# Side-chain swaps in a minibinder for a bacterial AAA family ATPase

The target is a bacterial AAA family ATPase.

Target sequence: MIIVFNGPLGIGKSTLAEALSESIDSCVMLDGDHLVAANPPPADETEYLHATIALLVAHHRRFGYRHFVINHLWCTPEALADLRTRLLDVDADADMRCFLLTLPRAENLARIERRQGVRAIDETEFELQTVAEEREILSQATGGELGELFDVSAPPEELVATLLRRLEL

Starting binder: RRRRRRRWSREQIELRAELVSLKRQLYRHRKRHRHRHHHHHHHHHHFNRTYHELVKQIKELRERIDQ

Folding the sequences together gives this model.
Amino acid sequence: MIIVFNGPLGIGKSTLAEALSESIDSCVMLDGDHLVAANPPPADETEYLHATIALLVAHHRRFGYRHFVINHLWCTPEALADLRTRLLDVDADADMRCFLLTLPRAENLARIERRQGVRAIDETEFELQTVAEEREILSQATGGELGELFDVSAPPEELVATLLRRLEL
Amino acid sequence: RRRRRRRWSREQIELRAELVSLKRQLYRHRKRHRHRHHHHHHHHHHFNRTYHELVKQIKELRERIDQ
């Protein structure tokens, strides 16, 4: 199974992805934000990311891994469709579930502030402005086209238990 | 008359998605170099070139969004 976590900055995508992957046997976590951390930045970041994900999924499958948890920000349904197409080319029987992580705006901002409490003020201001823009873009989508809505207000252990039940794992 | 938060055209969504991507690239670039204590090889020169390129692209993209 391929599990995709989509969501804005500071909502806890990578933390949840790590926790879920540790609860699933034969599972690999792929942090999309790390996979695009190239210097200089790639000219076409989405193309670079999706090609890299497909390469890594094929690689890990050769070593016996069957499940993947992948996290990043996808702002358009076309970007998610491209990822799906590339993963189906790796495995025509791939079962892919995408979740759009949600959290009330005030709590999302509070999580960013708590994480950045000892950091430079300009760094926090940048992140707060960026998350506001990301949430606005994500709000343009309708009908689950950016993923099944999944509220992340609960403690991590509860979120993982809920996801395992929804995924029938 | 306004009914809800304004829905953007597809072009506006794409421009703003690109803007967010460039801002995240700039953020990663700044954060990576802030945590480095390495001062050899004038890596600040390479940082400044990448920084200026991203800032320029962001500025141009904001102008397109605002038109």
């Amino acid at each position: 199974m391929i599990i995709v976590f989509n969501g804005p900055l500071g909502i806890g995508k990578s933390t949840l992805a790590e926790a879920l992957s540790e609860s699933i046997d034969s599972c690999v976590m792929l942090d999309g934000d790390h996979l695009v951390a190239a210097n200089p930045p790639p000219a076409d970041e989405t193309e670079y990311l999706h090609a890299t994900i497909a390469l890594l999924v094929a690689h890990h499958r050769r070593f016996g891994y069957r499940h993947f948890v992948i996290n990043h920000l996808w702002c358009t349904p076309e970007a998610l469709a491209d990822l799906r197409t590339r993963l189906l080319d790796v495995d025509a029987d791939a079962d892919m579930r995408c979740f759009l992580l949600t959290l009330p705006r005030a709590e999302n901002l509070a999580r960013i502030e708590r994480r950045q409490g000892v950091r430079a003020i300009d760094e926090t201001e940048f992140e707060l402005q960026t998350v506001a823009e990301e949430r606005e873009i994500l709000s343009q989508a309708t009908g689950g086209e950016l993923g099944e809505l999944f509220d992340v207000s609960a403690p991590p252990e509860e979120l993982v238990a809920t996801l395992l039940r929804r995924l029938e794992l | 008359r306004r009914r809800r938060r304004r829905r953007w055209s597809r072009e506006q969504i794409e421009l703003r998605a690109e803007l967010v991507s460039l801002k995240r690239q700039l953020y990663r670039h700044r954060k990576r170099h802030r945590h480095r204590h390495h001062h050899h090889h004038h890596h600040h020169h390479h940082f400044n070139r990448t920084y200026h390129e991203l800032v320029k692209q962001i500025k141009e993209l904001r102008e397109r969004i605002d038109q």

All structures and changes in binding here are computed predictions, not measurements.

## Arg16Phe

Q: How does phenylalanine fare in place of Arg16, in the binder's first helix?

A: It is inferior to the starting design by the score. Both side chains rest against target Ile137, and binder Tyr27 gains a hydrogen bond to target Arg119, so the contacts do not explain the setback.

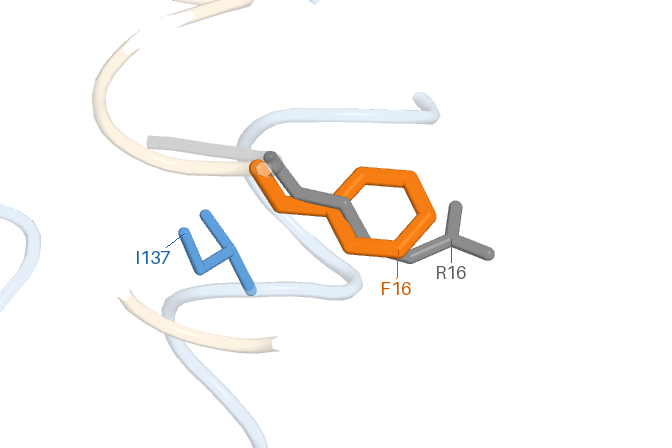
Phenylalanine in place of Arg16 beside Ile137, with the old side chain gray, the new one orange and target residues blue. Each close-up shows one of several predicted models, with close polar atoms joined by dashes; the text follows the consensus of the predictions, so the two can differ.

## Arg16Ala, Arg30Asn, Arg32His

Q: What about alanine in place of Arg16, asparagine in place of Arg30 and histidine in place of Arg32?

A: The score rates this candidate inferior. Ala16 still meets target Ile137, but Arg30's salt bridge to target Asp122 goes, as does Arg32's faint contact with a target loop. The lost charge pair may matter, though no swap is isolated.

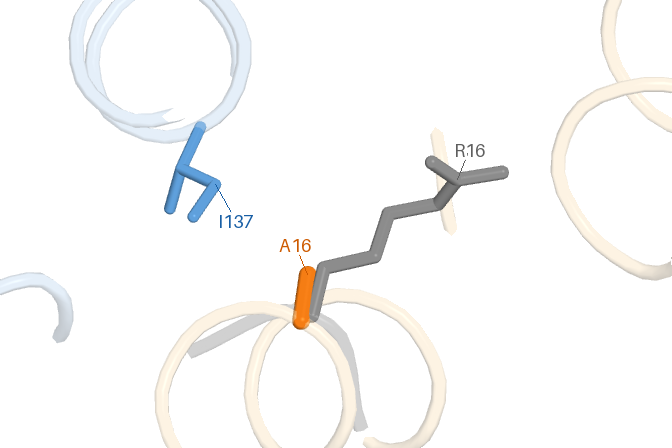
Alanine in place of Arg16, beside target Ile137.

## Arg5Asn, Arg10Leu, Arg28Tyr

Q: What follows from asparagine in place of Arg5, leucine in place of Arg10 and tyrosine in place of Arg28?

A: An inferior candidate, by the score. These arginines form salt bridges with target Glu136, Glu78 and Glu45, respectively. Their neutral replacements cannot, which plausibly costs the binder on this acidic surface.

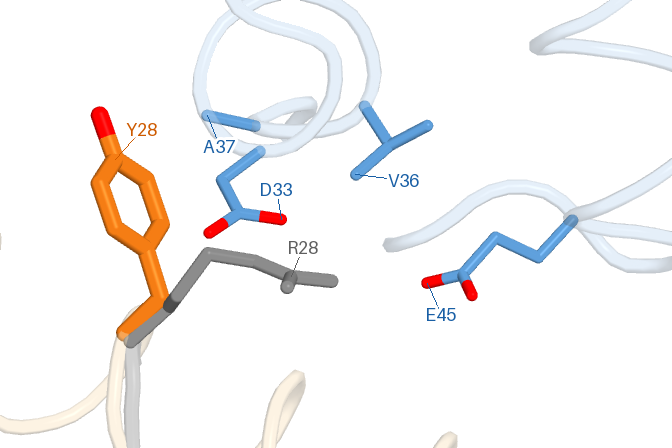
Tyrosine in place of Arg28, near target Asp33, Ala37 and Glu45.

## Ala17Pro

Q: How does the first helix respond to proline in place of Ala17?

A: By the score, the result is far inferior. Proline keeps alanine's contact with target Cys75 and adds Thr76 and Ile137. However, binder Trp8 loses its backbone hydrogen bond to target Gln140, Ile13 leaves that same residue, and Arg10 parts from target Glu78. Lacking a backbone amide hydrogen, proline probably distorts the helix.

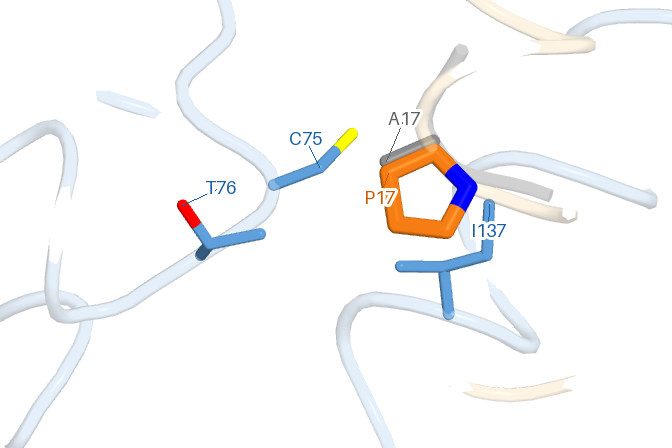
Proline in place of Ala17, among target Cys75, Thr76 and Ile137.

## Arg7Pro, Trp8Met, Arg24Asn

Q: What happens with proline in place of Arg7, methionine in place of Trp8 and asparagine in place of Arg24?

A: The score is about level with the running best. Pro7 loses a hydrogen bond to target Gln140, and Met8 loses packing on target Ile137. Asn24 trades salt bridges with target Asp33 and Glu134 for a hydrogen bond to Glu134, while removing a positive charge near target Lys13. Binder Lys23 gains a hydrogen bond to target Thr130. Gains and losses may cancel.

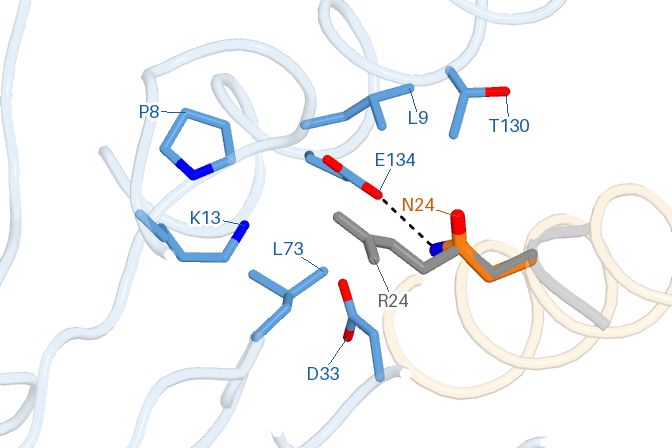
Asparagine in place of Arg24, near target Lys13, Asp33 and Glu134.

## Arg7Thr

Q: And threonine in place of Arg7, in the binder's opening loop?

A: The score hardly moves. Arginine's hydrogen bond to the backbone of target Gln140 gives way to a glancing contact, suggesting that this bond is dispensable.

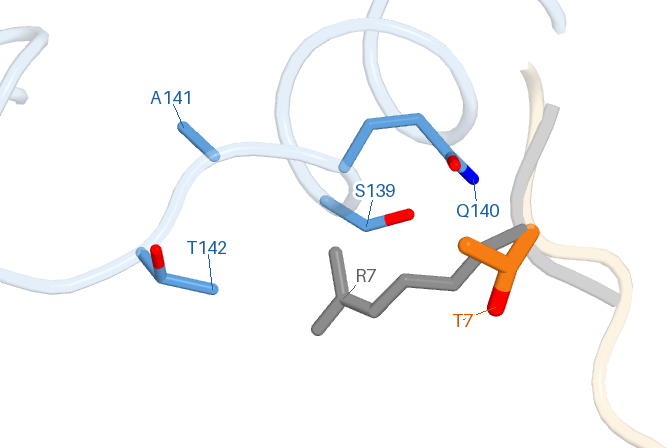
Threonine in place of Arg7, near target Ser139 and Gln140.

## Trp8Lys

Q: Next door, what does lysine do in place of Trp8?

A: It proves far inferior by the score. Tryptophan lies against target Glu136, Ile137 and Gln140, with a backbone hydrogen bond to the last. With lysine, the binder cannot be placed reliably. A charged tip probably suits this partly nonpolar patch poorly.

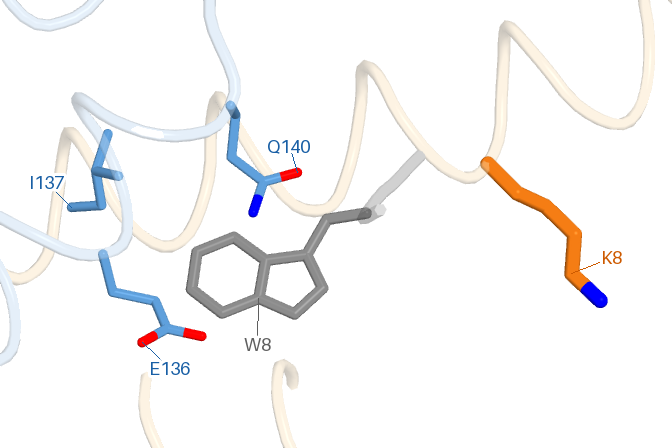
Lysine in place of Trp8, laid onto the earlier pose beside target Glu136, Ile137 and Gln140.

## Arg6Met, Arg7Ser, Arg16Lys

Q: How do methionine in place of Arg6, serine in place of Arg7 and lysine in place of Arg16 fare together?

A: They come out inferior by the score. Met6 only brushes target Gln140, as arginine does, Ser7 drops the hydrogen bond there, and Lys16 keeps target Ile137. Since threonine is tolerated at position 7, that lost bond seems an incomplete explanation.

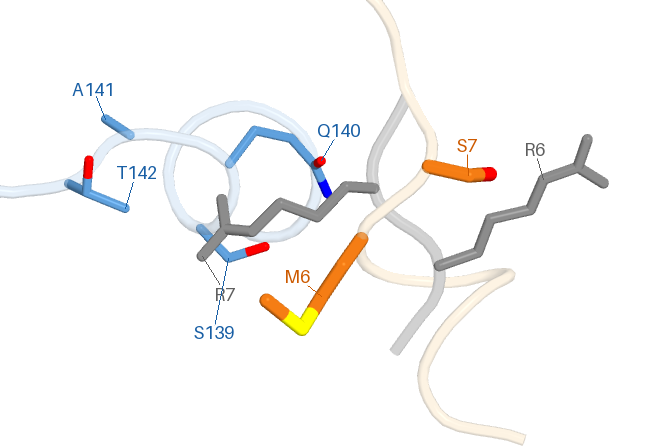
Serine in place of Arg7 and methionine in place of Arg6, near target Ser139 and Gln140.

## Arg32Phe

Q: What comes of phenylalanine in place of Arg32, farther along the first helix?

A: A near tie on the score. The ring settles against target Ala37, Ala38 and Asn39, a loop that arginine merely grazes. Extra packing here appears to add little.

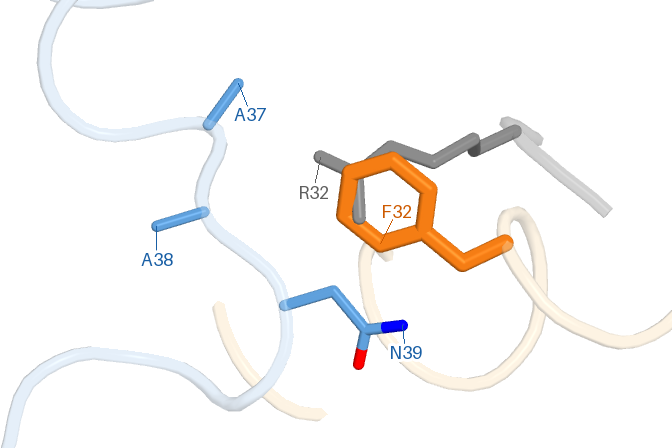
Phenylalanine in place of Arg32, beside target Ala37, Ala38 and Asn39.

## Arg34His

Q: How does histidine compare in place of Arg34?

A: The two are comparable by the score. The shorter, mostly neutral histidine gives up the salt bridge to target Glu123, so that pair probably contributes little.

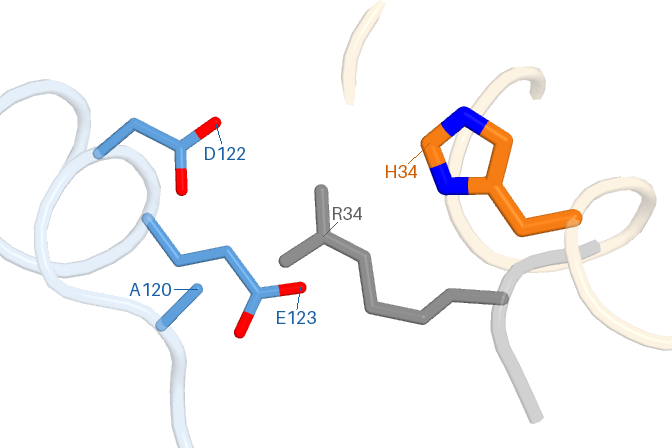
Histidine in place of Arg34, near target Asp122 and Glu123.

## Arg7Glu, Arg28Leu, Arg62His

Q: What about glutamate in place of Arg7, leucine in place of Arg28 and histidine in place of Arg62?

A: The score marks the combination inferior. Glu7 loses the hydrogen bond to target Gln140, and Leu28 loses both target Ala37 and the Glu45 salt bridge. Position 62, in the second helix, has no lasting contact either way. Both candidates lacking Arg28 fall behind, hinting that it matters, although each includes other swaps.

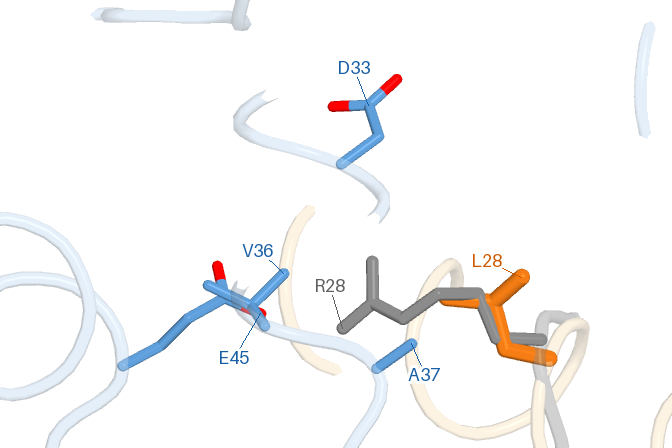
Leucine in place of Arg28, near target Asp33, Ala37 and Glu45.

## Arg2Tyr, Arg4Pro, Arg24Asn

Q: What happens with tyrosine in place of Arg2, proline in place of Arg4 and asparagine in place of Arg24?

A: This candidate is superior by the score and becomes the running best, displacing the starting design. Neither loop arginine holds the target steadily. Tyr2 now nestles among target Pro8, Leu100, Leu101, Thr102, Arg135, Leu138 and Ser139, hydrogen-bonding to Leu101's backbone, while Pro4 rests on Ser139.

Asn24 again bonds to target Glu134, binder Lys23 engages target Thr130, and binder Val20 reaches target Glu133. Anchoring the loose loop may help, but the credit belongs to the three swaps together.

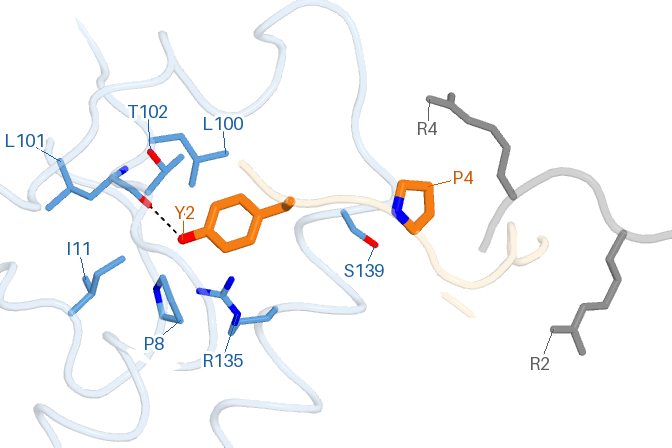
Tyrosine in place of Arg2 and proline in place of Arg4, near target Leu101, Arg135 and Ser139, with the old binder laid onto the new pose.

## Tyr27Arg

Q: On that new background, how does arginine do in place of Tyr27, in the first helix?

A: The score finds it superior, and it is carried forward. Tyrosine's hydrogen bonds to target Arg119 and Glu127 disappear, but arginine keeps the packing on Phe126 and Glu127 and also reaches Leu9. Binder Arg34 gains a hydrogen bond to the backbone of target Val118. A long, positive side chain may suit these acidic surroundings, although it forms no salt bridge.

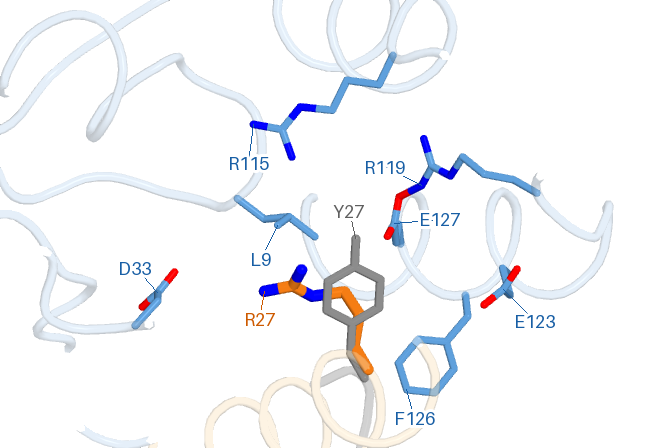
Arginine in place of Tyr27, near target Leu9, Phe126 and Glu127.

## Arg1Gln, Arg16Ser, Lys23Asn

Q: What follows from glutamine in place of Arg1, serine in place of Arg16 and asparagine in place of Lys23?

A: The candidate is inferior to the running best by the score. Position 1 stays marginal, and Ser16 keeps target Ile137. Asn23 retains target Phe126 but loses Thr130, and the Glu133 salt bridge becomes a hydrogen bond. Packing also shifts around binder Ala17 and Val20. Lysine's reach and charge may be missed, but the other swaps could contribute.

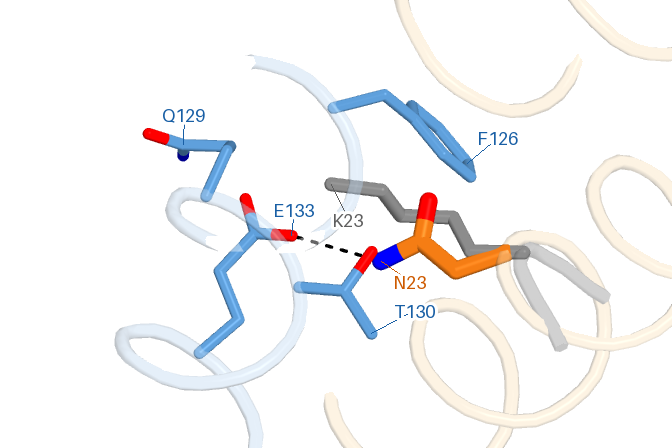
Asparagine in place of Lys23, near target Phe126, Thr130 and Glu133.

## His46Asn

Q: What does asparagine do in place of His46, in the second helix?

A: It leaves the score essentially unchanged, consistent with neither side chain making steady contact with the target.

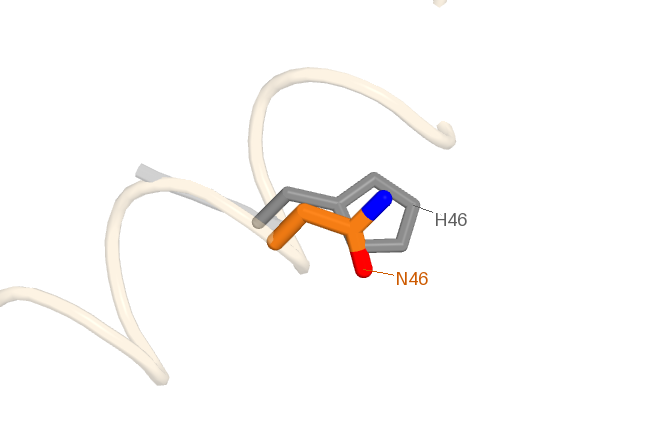
Asparagine in place of His46, with no target residue close enough to draw.

## Trp8Met

Q: How does methionine fare in place of Trp8 as a lone swap?

A: It roughly matches the running best on the score and is not adopted. Methionine loses target Ile137 but keeps Glu136, Gln140 and the backbone hydrogen bond. Set beside lysine, this suggests that nonpolar character matters more here than a ring.

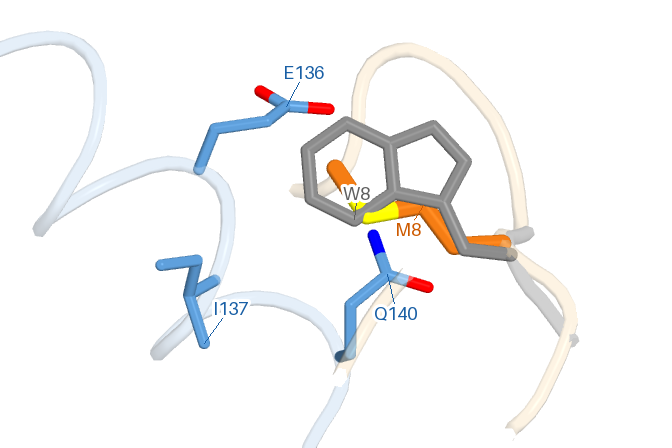
Methionine in place of Trp8, beside target Glu136, Ile137 and Gln140.

## What the target wants from a binder

The best design carries Tyr2, Pro4, Asn24 and Arg27, and is far superior to the start by the score.

Final binder: RYRPRRRWSREQIELRAELVSLKNQLRRHRKRHRHRHHHHHHHHHHFNRTYHELVKQIKELRERIDQ

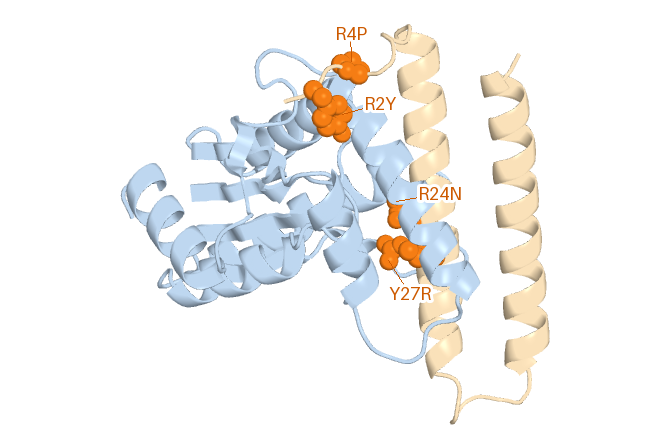
The whole final complex, with the target pale blue, the binder pale orange and side chains that differ from the start as orange spheres.

The predictions favor an interface carried by the binder's opening loop and first helix. Position 8 suits a large nonpolar side chain, tryptophan or methionine, against target Glu136 and Gln140. Binder Ala17 and Val20 supply compact packing on target Cys75 and Ile137, and arginine is preferred to tyrosine at position 27, beside target Phe126. Tyr2, Pro4 and Asn24 are favored as a set, though Tyr2's contacts are not evident in the final model.

Positive side chains at binder positions 10, 23, 28 and 30 pair with target Glu78, Glu133, Glu45 and Asp122, respectively, and seem worth keeping, although none is tested alone. Every candidate replacing Arg16 is inferior, for unclear reasons. Positions 7, 32, 34 and 46 tolerate the single swaps tried. Above all, the predictions argue against lysine at position 8 and proline at position 17.